# Side-chain changes in a minibinder against a DUF1090 protein

The starting design is a helical, 68-residue minibinder that lies against the helices of a DUF1090 domain-containing protein from Enterobacteriaceae.

Target: MKYSTALALVLLSLSTASQAASLCQQKEQEILREIGYAEKHDNQNRVKGLKKALSEQRANCSDAKLHADHQEKIARQKAEISEREGELAEAKQKGDADKIAKREHKLNEARAELKELEARDY

Starting design: SRAQRFLRRALEDGRVFPDLPFTRRLEARIDRYLATGDPEDLDDLVRFLRRNPSDGGEFLRELERAIQ

Computed backbone of the complex, before any changes:
Amino acid sequence: MKYSTALALVLLSLSTASQAASLCQQKEQEILREIGYAEKHDNQNRVKGLKKALSEQRANCSDAKLHADHQEKIARQKAEISEREGELAEAKQKGDADKIAKREHKLNEARAELKELEARDY
Amino acid sequence: SRAQRFLRRALEDGRVFPDLPFTRRLEARIDRYLATGDPEDLDDLVRFLRRNPSDGGEFLRELERAIQ
Repeated sequence: MKYSTALALVLLSLSTASQAASLCQQKEQEILREIGYAEKHDNQNRVKGLKKALSEQRANCSDAKLHADHQEKIARQKAEISEREGELAEAKQKGDADKIAKREHKLNEARAELKELEARDY
Repeated sequence: SRAQRFLRRALEDGRVFPDLPFTRRLEARIDRYLATGDPEDLDDLVRFLRRNPSDGGEFLRELERAIQ
């Protein structure tokens, strides 16, 4: 029974569908996908930049740093939302309909970006 | 403008930052400003860079020189 549990964990680490890739592995796969997209569209300057990013990623990636940086990005985005809320409130207090519409749009964008950040692991 | 020329060249050069989400969010803001010409979209781009200094600090300094 103990060996079955340990074997299952080892087999899961070898299985493709049930294993969570590390943050560094996930980022490497994202860069590889982006290279393929850039090559398909003949964007060779982008391919060159992405290949450099891939090399640096392979050499220097840390799961702990990716996680910490991700939490920092989320915190900064929440601060931006707070600022956008204040700007909308100011526009409403002044009664400037054109500014109100623009501030609502920017606030909605900031909220959508936070949702996208929170949906990612890094 | 010099700022628009700088930004268009950055897109054409395919400039990539280590954080791919930052790169995409930056490009979206550049595209918006280049499409609208609205000074508030440039202001939003600058504010975005200021809030992400570890990713965009050098790019912000380049952009500020182009604005002057």

Binder Val16 and Leu20 rest on a patch that includes target Ile31 and Leu50. Most other contacts are charged: the binder's second helix runs past target Glu109, Glu113 and Arg120, and its third faces target Glu80, Arg84 and Lys106.

All structures and effects described here are computed predictions, not measurements. Each variant is built on and compared with the incumbent, the best design so far. Mutated residues always belong to the binder.

## 1. Arg25 to Lys, Arg47 to Lys

Arg25 hydrogen-bonds to target Gln77 and forms a salt bridge with target Glu113, while Arg47 bridges target Glu83 and Glu87. The modelled interaction is essentially unchanged, and the starting design stays. Lys47 keeps both bridges, whereas Lys25 only packs against target Glu113. Positive charge seems sufficient at position 47, and the polar bonds of Arg25 appear dispensable.

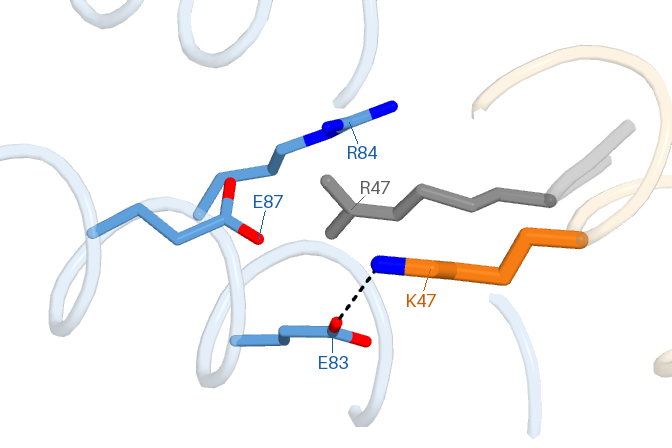
Arg47 to Lys near target Glu83, Arg84 and Glu87, with the old side chain gray, the new one orange and target residues blue. Only one of the repeated predictions is pictured each time, with dashes for its possible hydrogen bonds; the discussion ignores those that don't recur across predictions.

## 2. Glu40 to Gln, Arg51 to Glu

Glu40 pairs with target Lys99 and Arg103. Arg51 lies against target Glu80 and pairs with target Glu83. This variant weakens the modelled interaction and is dropped. Gln40 makes no salt bridges, and Glu51 places a negative charge beside both target glutamates. Lost attraction and added repulsion could each contribute.

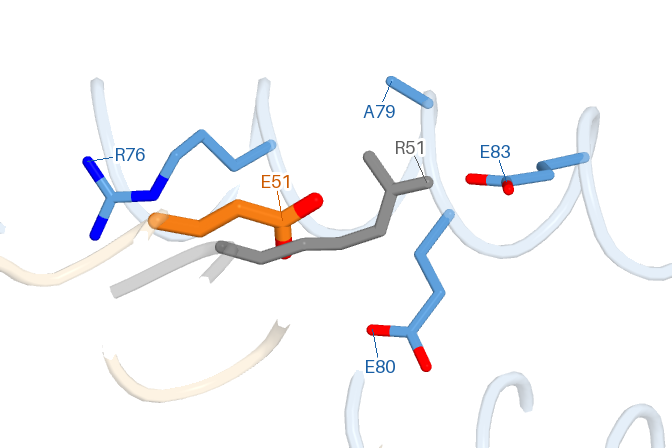
Arg51 to Glu beside target Arg76, Glu80 and Glu83.

## 3. Arg32 to Phe, Asp38 to Met

Arg32 bridges target Glu109 but sits near the like charge of target Lys106, and Asp38 grazes target Lys102. The modelled interaction holds level, so the incumbent remains. Phe32 packs against target Lys102, His105 and Lys106, while Met38 stays peripheral. New packing and relief from repulsion may offset the lost bridge.

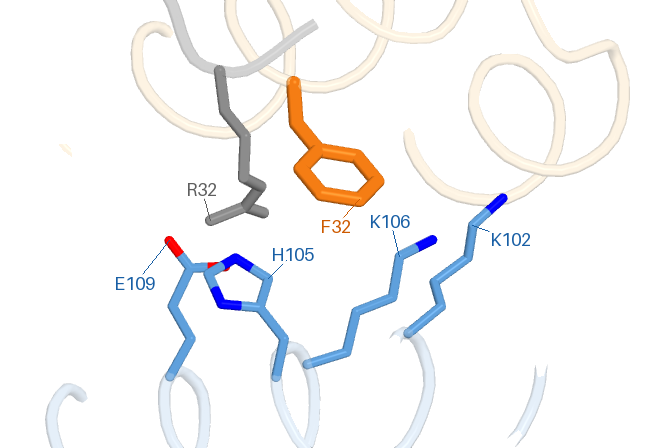
Arg32 to Phe among target Lys102, His105, Lys106 and Glu109.

## 4. Glu12 to Ile, Asp44 to Asn

Glu12 hardly reaches target Asn45, whereas Asp44 forms salt bridges with target Arg84 and Lys106. No clear change in the modelled interaction follows, and neither mutation is kept. Ile12 remains marginal. Asn44 hydrogen-bonds to target Arg84 and still packs on target Lys106, suggesting that a neutral side chain of the same size can serve here.

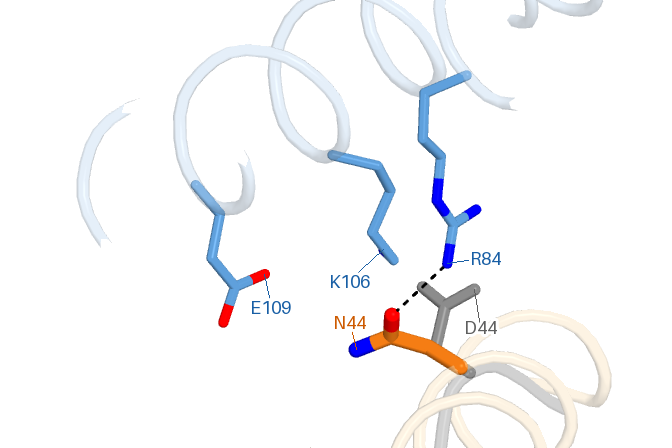
Asp44 to Asn with target Arg84, Lys106 and Glu109.

## 5. Asp13 to Gln, Arg29 to Lys, Asp41 to Val

Asp13 brushes target Asn45 and Arg46, Arg29 pairs with target Glu113, and Asp41 pairs with target Lys106. The modelled interaction gets stronger, and all three mutations carry forward. Lys29 preserves its bridge, Gln13 stays at the edge, and Val41 makes no lasting contact. Binder Arg51 gains a hydrogen bond to target Gln77, but other bonds disappear, so the contacts do not readily explain the gain.

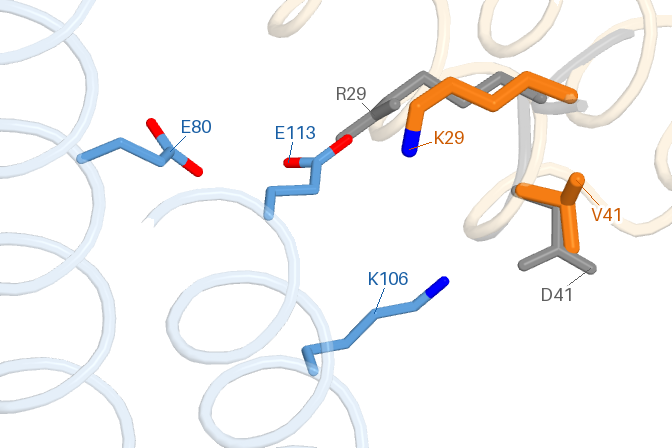
Arg29 to Lys and Asp41 to Val, with target Glu80, Lys106 and Glu113.

## 6. Pro21 to Asp, Arg51 to Thr

Pro21 rests against target Arg120. In the incumbent, Arg51 bonds to target Gln77 and bridges target Glu80 and Glu113. The modelled interaction becomes much weaker, and the variant is discarded. Asp21 gains salt bridges to target Lys73 and Arg120, but Thr51 has only a backbone hydrogen bond to target Arg76. Threonine is probably too short, and lacks the charge, to replace the arginine's network.

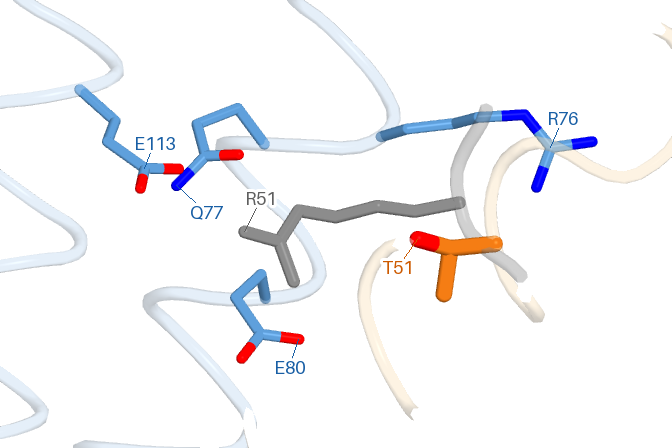
Arg51 to Thr near target Arg76, Gln77, Glu80 and Glu113.

## 7. Asp19 to Leu, Lys29 to Leu, Glu40 to Gln

These residues form salt bridges with target Lys73, Glu113 and Arg103, respectively. The result is a weaker modelled interaction, leaving the incumbent in place. Neither leucine finds a steady partner, Gln40 only skims target Lys102, and the binder shifts position. The charge pairs may jointly help hold it in register.

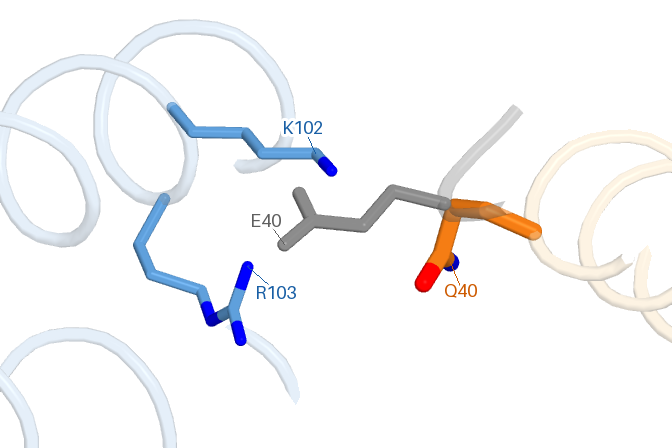
Glu40 to Gln beside target Lys102 and Arg103.

## 8. Pro21 to Leu, Arg50 to Tyr, Asn52 to His

Pro21 packs on target Arg120, while Arg50 and Asn52 lightly touch target Arg76 and Lys73, respectively. The modelled interaction weakens, and the mutations are set aside. Leu21 extends its packing to target Glu116 and Leu117, but neither Tyr50 nor His52 engages the target. Binder Arg47 also loses contacts with target Glu80 and Arg84, so the cost may arise far from the leucine.

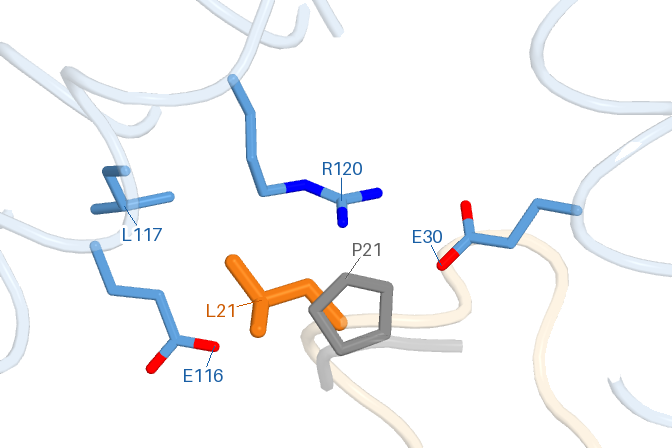
Pro21 to Leu with target Glu116, Leu117 and Arg120.

## 9. Gly14 to Ala, Glu27 to Lys, Asp44 to Trp

Gly14 lies in a loop at the fringe of target Asn45 and Arg46. Glu27 pairs with target Arg46, and Asp44 with target Arg84. The modelled interaction is far weaker, and the variant is rejected. The prediction finds no reliable placement for the binder, so new contacts cannot be assigned. Charge reversal at 27, bulk at 44 and a less flexible loop are all plausible causes.

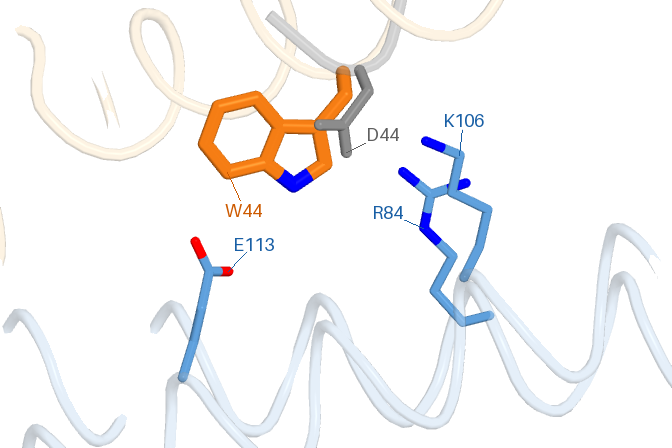
Asp44 to Trp, laid onto the incumbent's pose, with target Arg84, Lys106 and Glu113.

## 10. Pro21 to Arg, Arg25 to Tyr

Pro21 contacts target Arg120, and Arg25 now bridges target Glu113 and Glu116. Together the mutations strengthen the modelled interaction, making this variant the incumbent. Arg21 packs along target Glu116, Leu117 and Arg120, despite sharing a charge with the last. Tyr25 lies on both target glutamates and hydrogen-bonds to Glu116, which also gains a bridge from binder Arg24. Broader coverage of this helix may be responsible, although Leu21 reached the same residues without a net gain in variant 8.

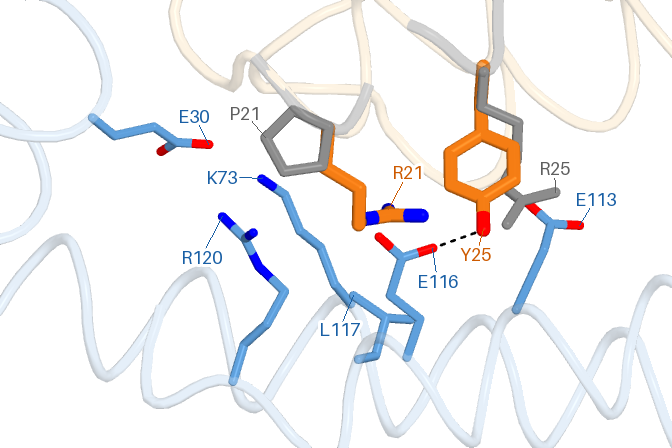
Pro21 to Arg and Arg25 to Tyr, facing target Glu113, Glu116, Leu117 and Arg120.

## 11. Tyr25 to Glu, Asp44 to Glu

Tyr25 covers target Glu113 and Glu116, while Asp44 bridges target Arg84 and Lys106. Here the modelled interaction gets weaker, and the incumbent stands. Glu25 loses steady contact, as expected of an acid facing other acids. The longer Glu44 keeps the bridge to target Arg84 but only packs on target Lys106, which may add to the loss.

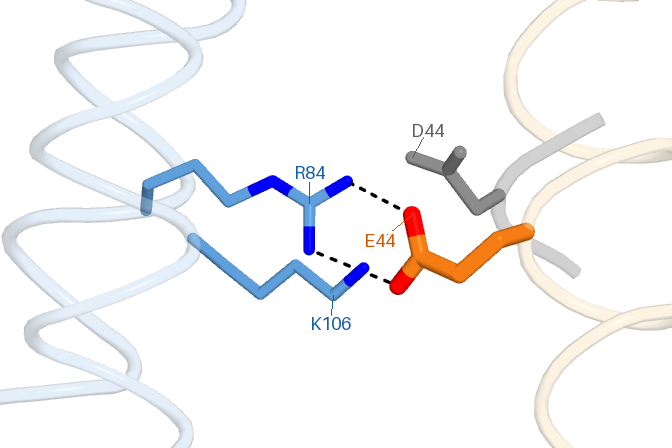
Asp44 to Glu with target Arg84 and Lys106.

## 12. Leu20 to Met, Val41 to Asp

Leu20 packs against target Glu30, Ile31, Glu34 and Leu50, and Val41 has no stable partner. A stronger modelled interaction results, and both mutations are adopted. Met20 touches the same residues, perhaps fitting them more closely with its flexible chain. Asp41 restores the original bridge to target Lys106, though binder Asp44 loses its own. Binder Pro18 also gains packing on target Ala53, and binder Asp19 a bridge to target Lys27. The reversal suggests that Val41 was not essential to the gain in variant 5.

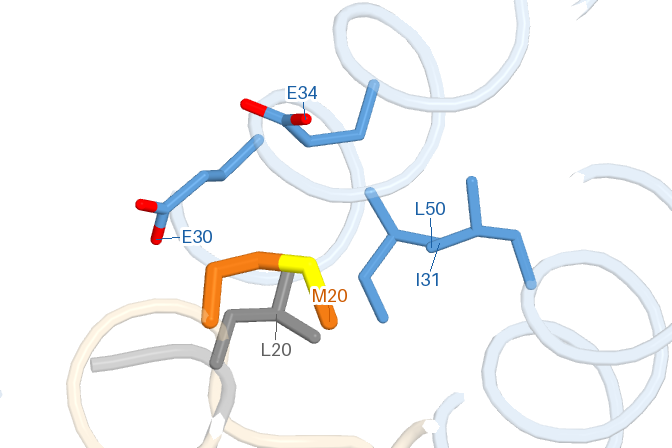
Leu20 to Met against target Glu30, Ile31, Glu34 and Leu50.

## 13. Glu40 to Ser, Arg50 to Lys, Pro53 to Gly

Glu40 pairs with target Arg103. Arg50 grazes target Arg76, and Pro53 packs against it. The modelled interaction loses strength, so nothing carries forward. Ser40 makes no bridge and Gly53 gives up the packing, although Lys50 adds a backbone hydrogen bond to target Arg76. As with Gln40, losing the acid may matter, but glycine could also loosen the start of the fourth helix.

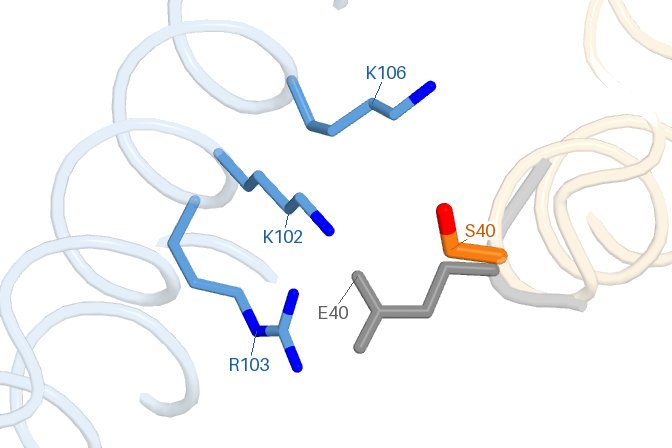
Glu40 to Ser near target Lys102, Arg103 and Lys106.

## 14. Lys29 to Tyr, Asn52 to Asp

Lys29 forms a salt bridge with target Glu113, and Asn52 just reaches target Lys73. The incumbent is retained because the modelled interaction weakens. Tyr29 offers target Glu113 only a hydrogen bond, while Asp52 gains a bridge to target Lys73. Together with the Leu29 variant, this suggests a preference for positive charge at 29, though neither variant isolates it.

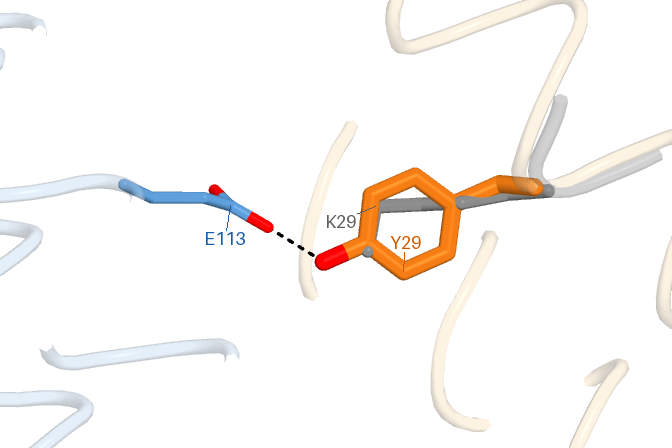
Lys29 to Tyr beside target Glu113.

## 15. Asp44 to His, Arg51 to Lys

Asp44 bridges target Arg84. Arg51 packs along target Arg76, Gln77 and Glu80, with polar bonds to target Gln77, Glu80 and Glu113. The modelled interaction weakens sharply, and the variant is abandoned. His44 packs on target Lys106 but lacks the bond to target Arg84 that Asp, Asn and Glu all make. Lys51 keeps the polar bonds but loses the packing, so arginine's broad, flat end may matter beyond its charge.

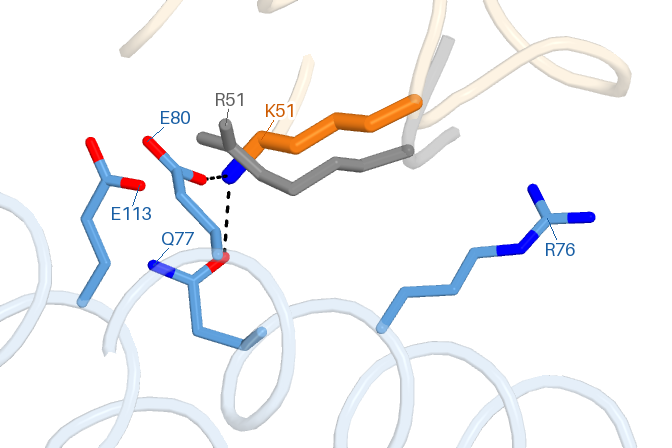
Arg51 to Lys among target Arg76, Gln77, Glu80 and Glu113.

## 16. Phe17 to Arg, Arg21 to Glu

Phe17 only brushes target Ala53, while Arg21 packs on target Glu116, Leu117 and Arg120. The modelled interaction is weaker, and the incumbent is kept. Arg17 bridges target Glu56, and Glu21 bridges target Arg120. However, Glu21 gives up packing on target Glu116 and Leu117 and meets a like charge in the former. As with Asp21, the new bridges apparently fail to offset losses elsewhere.

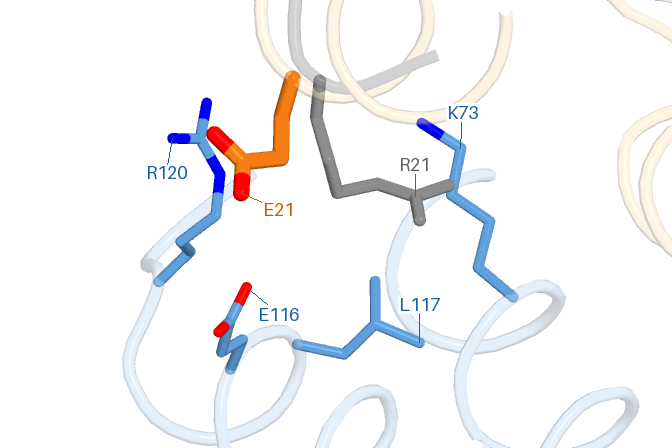
Arg21 to Glu with target Lys73, Glu116, Leu117 and Arg120.

## What the predictions favor

The best design is variant 12, whose modelled interaction is much stronger than the starting design's and whose interface is confidently predicted. It carries Gln13, Met20, Arg21, Tyr25 and Lys29, with position 41 back at Asp.

Final design: SRAQRFLRRALEQGRVFPDMRFTRYLEAKIDRYLATGDPEDLDDLVRFLRRNPSDGGEFLRELERAIQ

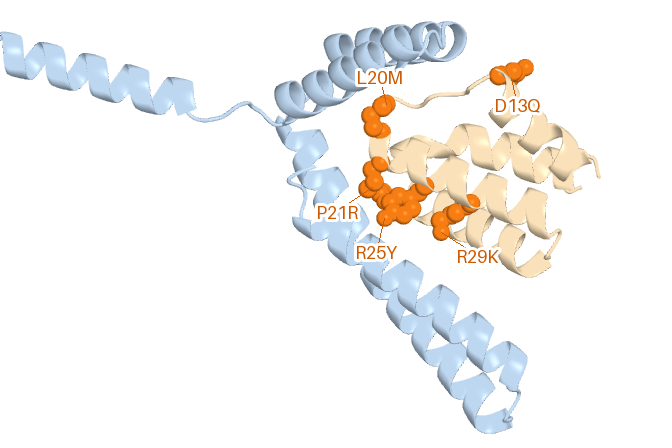
The final complex, with the target pale blue, the binder pale orange and side chains that differ from the start as orange spheres.

Every variant combines mutations, so preferences at single positions are inferences. The predictions favor nonpolar binder residues, Val16 and Met20, on the patch around target Leu50 and Ile31. Long Arg21 and aromatic Tyr25 together suit the stretch from target Glu113 to Arg120.

Elsewhere the predictions favor matched charges. Binder positions 29 and 47 accept Lys or Arg opposite target glutamates, while 51 does best as Arg, spanning target Gln77, Glu80 and Glu113. Acids at binder positions 19, 27 and 40 meet target Lys73, Arg46 and Arg103, respectively. Binder position 44 suits a small polar residue, Asp or Asn, that bonds to target Arg84.

The changes to avoid in the binder are rings at 44, any tested replacement of Arg51, acids at 21 or 25, and loss of charge at 29 or 40. An added salt bridge does not reliably strengthen the modelled interaction when packing or established pairs are given up alongside it.